The target is a Bacteroidales protein of the polyketide cyclase / dehydrase and lipid transport family.

Target sequence: MTAHYTSKHGQVAKRPEELYMAFTDLRNFARMVPAGKVQAEIQADFDNLTAVVQGFRIGVRVDERQPYRLIRLGSSESPVEFVGVLHFEPSPIPGRTDFWIDLDANLNFMMKTMLGNKVQEAIDKMVDGLVDASEGRMPNVPEEFRK

Starting minibinder: DDDNLFTEKDILEFLERFYEAFERNGGKMSKDDFRTFLFFLVLMLPLSGDEELFDEFKEVLDEVGGDPSAEEFKKFLEKLLKILEERMKEEEQQ

Here is the predicted structure of the unmutated complex.
């Protein structure tokens, strides 16, 4: 059973080409995880990210790049298969990006029910966090995501 | 309140919902449901940013086997719920 989620849209204070370039290198995702706070092994390159947490392997790979418009990410190793799409559109606000996330995940009915709205809330928080970082309200994130 | 994707309350609600579903299913859980449950739990813990909580849960996670009986699993869930309930109770008293 495929569960589909679409995040809120965020008007990020970076141009689409700038924001896309920050996300297109998966090594930048690895730097967003607080490495000192959890016991996780994270390896990443431009196209791939692999994490091992408490014996679970999670792998993500880039499946498609449409320069400055979208990045499609697919699970390469995961107990739950998923596809995520990062969207980068010109914002109605000059100099900004209209950014949102689509997520499809293979969840059985029990898991979807137990997760409730937590996945939706998480992707919305990711967008809000990115907007905040781009406006200088989150100084602990990598420079590629800050103002 | 935090910039983390998940809070202690989110983890508590996830555990409570899973416990309720487990009980509704007559105290039965497939191996796939257990594995998927553990995956989400292990994912939510680091994304909460709470190293102390992760350490407390780690001891319980290390004790559960790969194929627990229904009774072993129930005890496992009860231990995790107790950890969260005690932590949230302490936070309210501060």
């Amino acid at each position: 059973m495929t569960a589909h989620y679409t995040s809120k849209h965020g008007q990020v204070a970076k141009r689409p080409e700038e924001l896309y370039m920050a996300f297109t290198d998966l090594r930048n995702f690895a730097r967003m995880v607080p490495a000192g706070k959890v016991q996780a092994e994270i390896q990443a390159d431009f196209d791939n990210l692999t994490a091992v947490v408490q014996g679970f392997r999670i792998g993500v790979r880039v499946d498609e790049r449409q320069p400055y418009r979208l990045i499609r990410l697919g699970s390469s190793e995961s107990p739950v298969e998923f596809v995520g799409v990062l969207h980068f559109e010109p914002s109605p606000i000059p100099g900004r990006t209209d950014f949102w996330i689509d997520l499809d995940a293979n969840l059985n009915f029990m898991m979807k029910t137990m997760l409730g709205n937590k996945v939706q809330e998480a992707i919305d928080k990711m967008v809000d966090g990115l907007v905040d970082a781009s406006e200088g309200r989150m100084p602990n994130v990598p420079e590629e995501f800050r103002k | 309140d935090d910039d983390n994707l998940f809070t202690e309350k989110d983890i508590l609600e996830f555990l409570e919902r899973f416990y309720e579903a487990f009980e509704r299913n007559g105290g039965k859980m497939s191996k796939d449901d257990f594995r998927t449950f553990l995956f989400f739990l292990v994912l939510m813990l680091p994304l909460s940013g709470d190293e102390e909580l992760f350490d407390e849960f780690k001891e319980v996670l290390d004790e559960v086997g790969g194929d627990p009986s229904a009774e072993e699993f129930k005890k496992f869930l009860e231990k995790l719920l107790k950890i969260l309930e005690e932590r949230m109770k302490e936070e309210e008293q501060q």

All structures and binding effects here are model predictions, and experiments might show something different.

What happens with D33V/F54N is that predicted binding stays put. Binder position 33 trades a hydrogen bond to the target's Asn108 for nonpolar contact with Met110, and Asn54 gives up the phenylalanine's contact with the target's Gln39. The binder's Phe40 also loses touch with Met111. With no net gain, the starting sequence remains the working design.

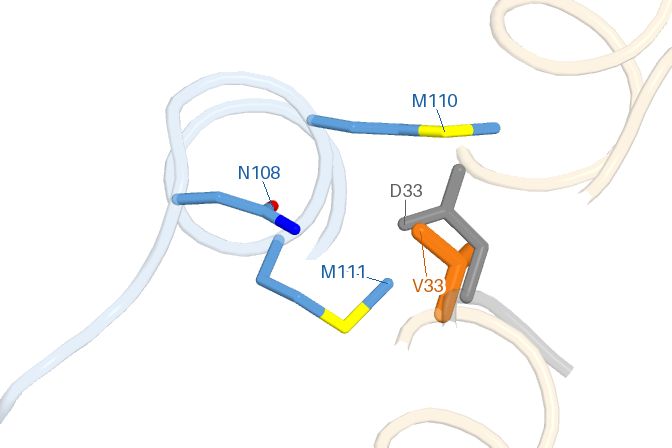
D33V beside target Asn108, Met110 and Met111, with the old side chain in gray, the new one in orange and the target's residues in blue. These views use one predicted model apiece and draw its polar contacts as dashes; the text follows the consensus of the predictions, so the two can differ.

With N4H/R17E/L38A/F54L in place, predicted binding stays level, and the mutations are not kept. The binder's Glu17 still lies against the target's Met114, though without arginine's hydrogen bond to the Leu115 backbone. Ala38 and Leu54 only graze the target, as position 4 does before and after. The contacts given up here seem dispensable.

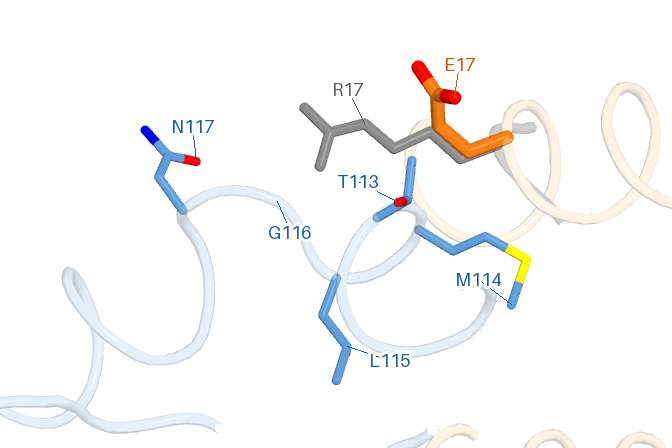
R17E with the target stretch from Thr113 to Asn117.

Against the working design, R35Y/F39L/F40Y/E51Y loses heavily on predicted affinity and is dropped. No reliable bound structure emerges, so we have only the old contacts to read. In the binder's second helix, Phe39 sits against the target's Phe56, Ile58, Pro79 and Val80, and Phe40 against Val80, Leu107, Met111 and Leu115. Shrinking one and adding a hydroxyl to the other could spoil this hydrophobic fit, although the tyrosines at 35 and 51 may contribute.

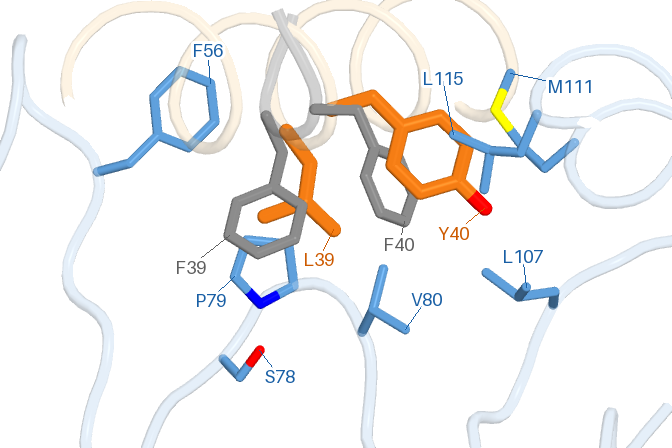
F40Y and F39L laid onto the earlier design's pose, near target Phe56, Val80, Leu107, Met111 and Leu115.

With D10E/F39I, predicted binding comes out far weaker than for the working design, which stands. Again the binder cannot be placed with confidence. Its Asp10 forms a salt bridge with the target's Lys118, near the like-charged Glu121, and glutamate keeps that charge on a longer arm. I am more suspicious of replacing the flat ring at 39 with a branched isoleucine, but this step cannot separate the two.

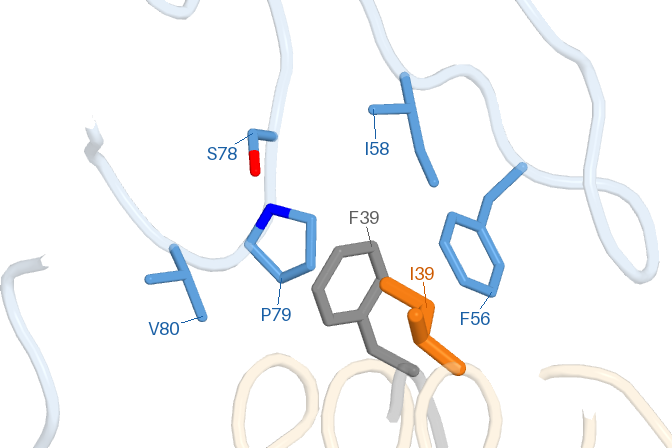
F39I with target Phe56, Ile58, Pro79 and Val80.

With L5F/D10I/E51L/F54E, the binder's modelled hold on the target loosens sharply, and the variant is set aside without a trustworthy pose. Isoleucine at binder position 10 cannot make the salt bridge to the target's Lys118, and Glu54 puts a charge where a ring met the target's Gln39. Either could be costly, and the other mutations cannot be excluded.

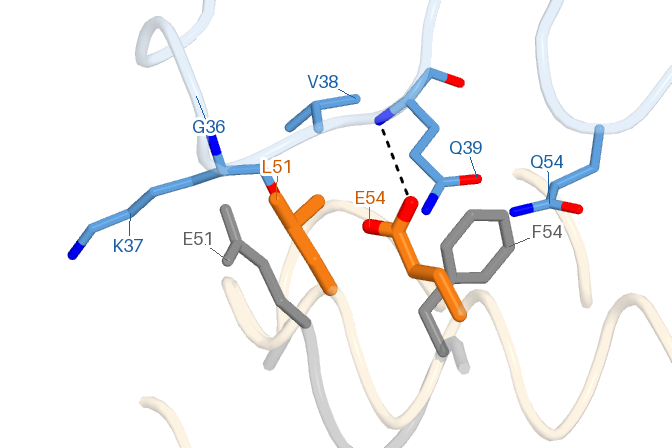
F54E and E51L near target Lys37, Val38, Gln39 and Gln54.

With R17Y/F37M, predicted binding goes down, so the working design is unchanged. The binder's Tyr17 keeps contact with the target's Met114 but not the hydrogen bond to Leu115, while Met37, like the phenylalanine, only brushes Met111. Elsewhere the binder's Glu13 and Phe40 lose contact with Lys118 and Met111, respectively. Each of these losses was tolerated in an earlier step, so they do not readily explain the drop.

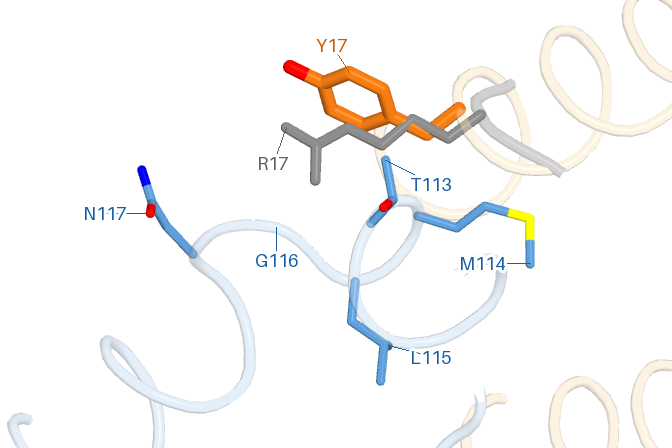
R17Y beside target Met114, Leu115 and their neighbours.

With D33N/T36L in place, predicted binding rises, and this becomes the working design. The binder's Asn33 keeps the hydrogen bond to the target's Asn108 and adds contact with Met110. Leu36 retains threonine's contact with Met111 and also reaches Pro79, while Arg17 gains a hydrogen bond to the target's Met114 backbone. A neutral amide and a larger nonpolar side chain plausibly suit this greasy surface, though neither is tested alone.

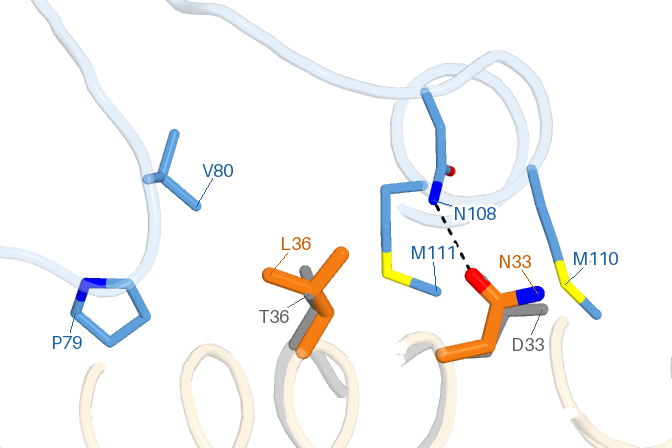
D33N and T36L with target Pro79, Asn108, Met110 and Met111.

Against the new working design, L5V/N33E loses on predicted affinity and is discarded. In the binder's N-terminal loop, Leu5 rests on the target's Lys125 and Met126, whereas the shorter valine meets Ala122 instead. Glu33 stays against Met110 but loses the bond to Asn108, and the binder's Asp62 loses its bond to the target's Gln54. The cost may be spread across these changes.

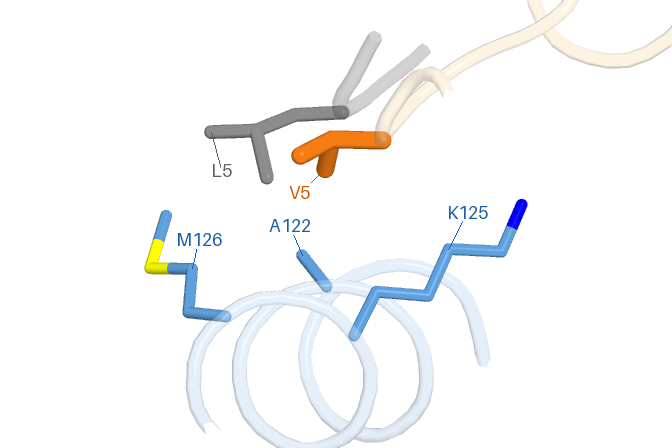
L5V with target Ala122, Lys125 and Met126.

With R17K/P46A, predicted binding comes out stronger, and both mutations are carried forward. The contacts do not explain this: the binder's Lys17 stays against the target's Met114 without arginine's backbone hydrogen bond, and Ala46 only skims Val38 and Val53, where proline sat firmly against Val38. Removing a proline may let the second helix settle more comfortably, but that is conjecture.

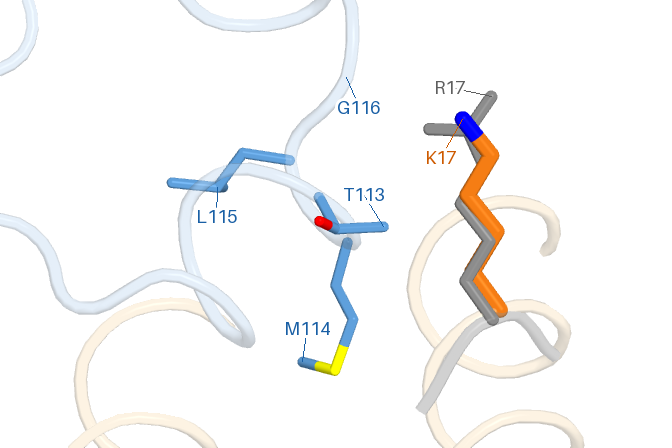
R17K beside the target stretch from Thr113 to Gly116.

With F18I/L36F/V42L/L43M, the modelled hold loosens, and the variant is dropped. The binder's Phe36 leaves the target's Pro79 and spreads over Val80, Leu107, Met111, Met114 and Leu115. Ile18 loses Met110, Leu42 keeps valine's partners, and Met43 makes no lasting contact. Other binder residues gain contacts, but in the first helix Phe14 loses Leu115 and Lys17 loses Met114. The bulky ring may be displacing that helix from the target.

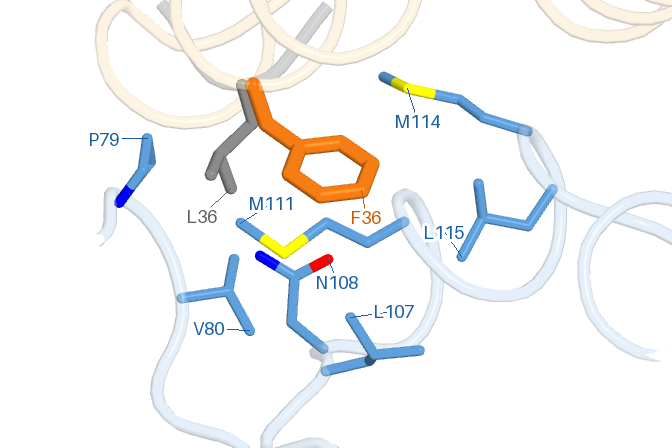
L36F among target Pro79, Val80, Leu107, Met111, Met114 and Leu115.

What happens with D32E/N33D/R35F/R87K is that predicted binding stays put, so nothing is adopted. The binder's Asp33 keeps the target's Asn108 and Met110 as partners but loses Met111, while Phe35 settles against Phe56 and Pro79, which arginine only grazed. Positions 32 and 87 have little or no contact. Small gains and losses may cancel here.

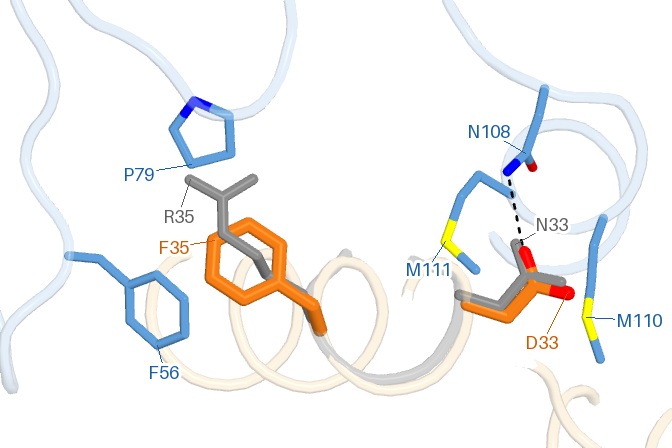
N33D and R35F with target Phe56, Pro79, Asn108, Met110 and Met111.

With L5F/L36K in place, predicted binding stays level, and the working design stands. The binder's Phe5 meets the target's Lys125 and Met126 just as leucine does. Lys36 keeps Met111 and exchanges Pro79 for Val80, and the binder's Ala21 picks up Met110. Lysine's hydrocarbon stem can probably stand in for leucine at this site.

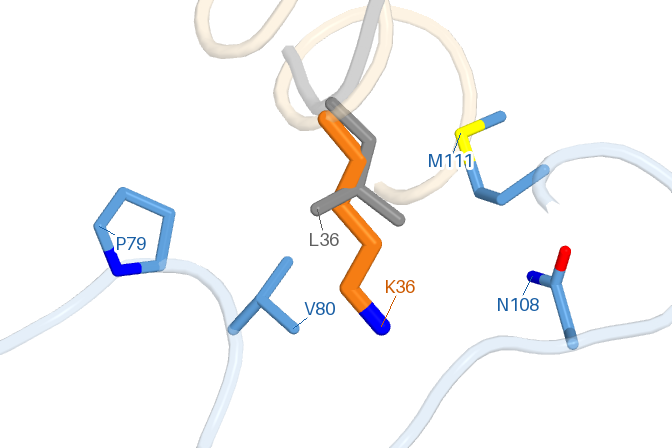
L36K with target Pro79, Val80, Asn108 and Met111.

Against the working design, L5D/K17L/F37K/F40L loses badly on predicted affinity and is dropped, with no dependable complex to inspect. Binder positions 5 and 37 become charged, though they face the target's Met126 and Met111, and Leu40 lacks the ring that spans Val80, Leu107, Met111 and Leu115. That is a broad loss of hydrophobic surface, but no single mutation can be blamed.

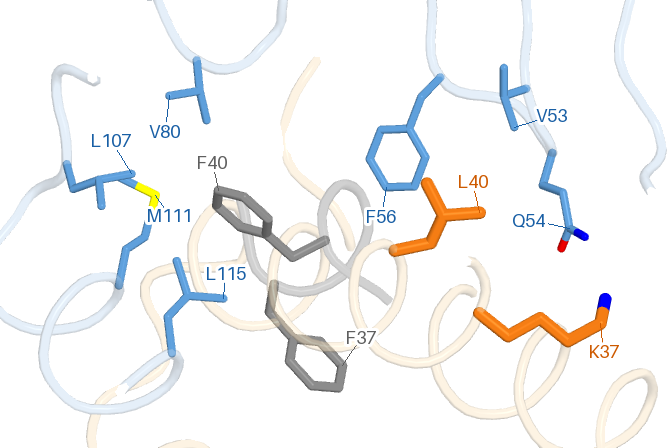
F40L and F37K near target Phe56, Val80, Leu107, Met111 and Leu115.

With L38M/E51G, predicted binding comes out about equal to the working design, which is retained. The binder's Met38 takes over leucine's contact with the target's Phe56, and Ala46 moves against Val53. Glu51 touches the target's Lys37 and hydrogen-bonds to its backbone, and glycine makes such a bond through its own main chain. The acidic side chain therefore looks unnecessary.

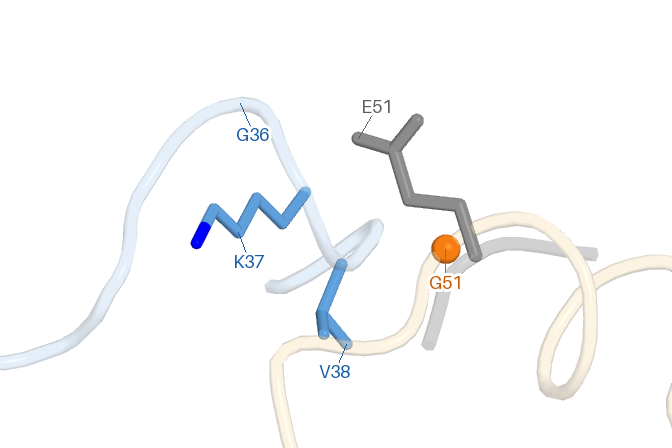
E51G beside target Gly36, Lys37 and Val38.

With F37L/F39I, the modelled hold loosens greatly, and the variant is rejected. The binder's Ile39 still touches the target's Phe56 and Pro79 but no longer Ile58 or Val80. Its Leu43 moves against Ile58, while Leu36 loses Pro79 and Asp55 loses a hydrogen bond to the target's Gln39. Leu37 remains marginal, although it could affect the binder's own fold. Every variant lacking Phe39 has fared far worse, which suggests that its ring is needed to fill this site.

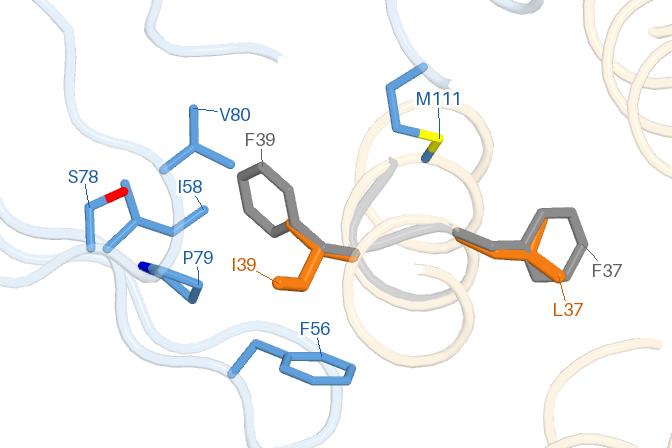
F39I and F37L with target Phe56, Ile58, Pro79, Val80 and Met111.

With E8K/F18L/S48N/E51K, predicted binding goes up, and this becomes the working design. The binder's Leu18 keeps the target's Met114 and releases Met110, while positions 8 and 48 make no lasting contact. Lys51 shifts from the target's Lys37 to Gln39. Nearby, the binder's Ala46 gains contact and a main-chain hydrogen bond with Gln39, and Leu47 meets Val38, though Asp3 loses Met138 and Asp55 loses Gln39. A closer fit along this target loop may explain the gain, but the mutations share the credit.

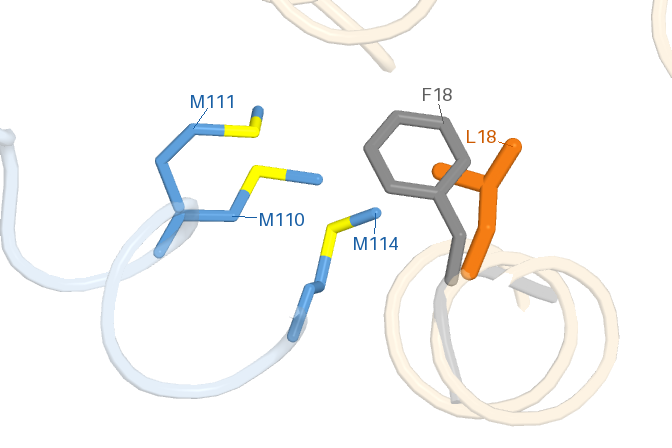
F18L with target Met110, Met111 and Met114.

With L18F/L43K/K58E/L61V in place, predicted binding falls steeply, and the working design stays. The binder's Phe18 regains the target's Met110, Glu58 still touches Gln54, and Val61 loses a faint contact. Lys43 brings a charge to the edge of the target's hydrophobic Val53, Phe56 and Ile58, while the binder's Phe39 loses Ile58 and Ala46 loses Gln39. Since earlier working designs carried Phe18, that misplaced charge is my main suspect.

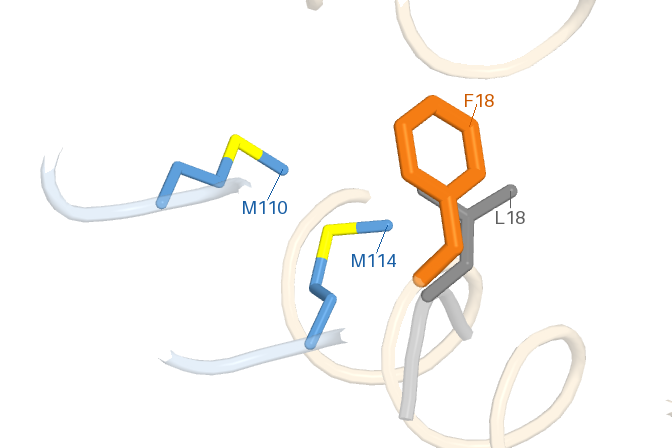
L18F with target Met110 and Met114.

Against the working design, F14M/M44E/G49Y/K51Y loses heavily on predicted affinity and is not kept. No credible pose remains. The binder gives up the Phe14 ring that covers the target's Met114 and Leu115, the Met44 that lies along Lys118, and the Lys51 beside Gln39. Replacing the loop residue Gly49 may also strain the turn between helices, so there are several possible causes.

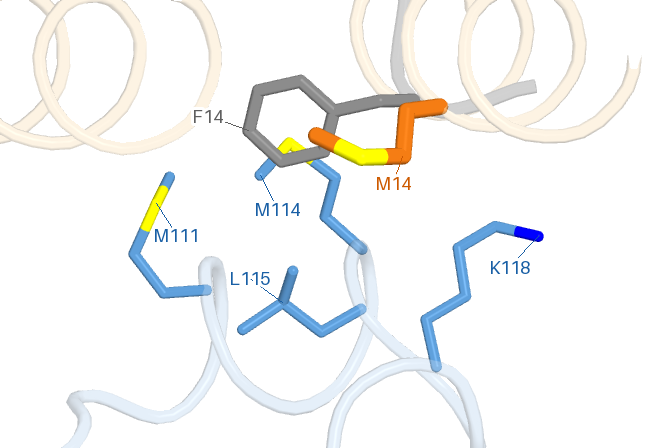
F14M with target Met111, Met114, Leu115 and Lys118.

The best design overall carries D33N/T36L, R17K/P46A and E8K/F18L/S48N/E51K. It is predicted to bind far better than the start, with a confidently modelled interface.

Final sequence: DDDNLFTKKDILEFLEKLYEAFERNGGKMSKDNFRLFLFFLVLMLALNGDKELFDEFKEVLDEVGGDPSAEEFKKFLEKLLKILEERMKEEEQQ

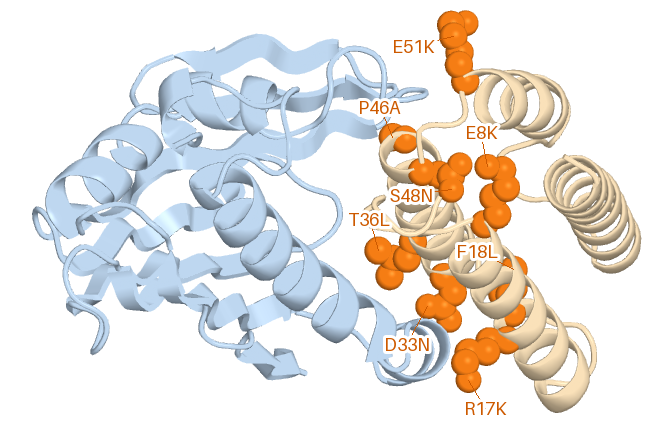
The final complex, with the target in pale blue, the binder in pale orange and the side chains that differ from the start as orange spheres.

For this target, the predictions favor a hydrophobic centre on the binder's second helix. Phe39 covers the target's Phe56, Ile58, Pro79 and Val80, and Phe40 covers Val80, Leu107, Met111 and Leu115. Every variant replacing either ring fares far worse, though always with other mutations present. Around them, the favored binder residues are a medium-sized leucine at 36, where lysine is also tolerated, Val42 against the target's Val53 and Phe56, and Phe14 and Leu18 over its Met114.

At the rim, the predictions favor binder Asn33 bonding to the target's Asn108, Asp10 and Glu13 pairing with Lys118, and a large nonpolar residue at 5 near Met126. Lys17 beside the target's Met114, and Ala46 and Lys51 beside its Gln39, belong to the improved combinations, while binder positions 38 and 54 accept some smaller side chains. The changes to avoid, as far as these mixed steps show, are losing the central rings, crowding position 36 with an aromatic, removing the acid at 10, and placing charge at 5, 37 or 43 next to the target's hydrophobic surface.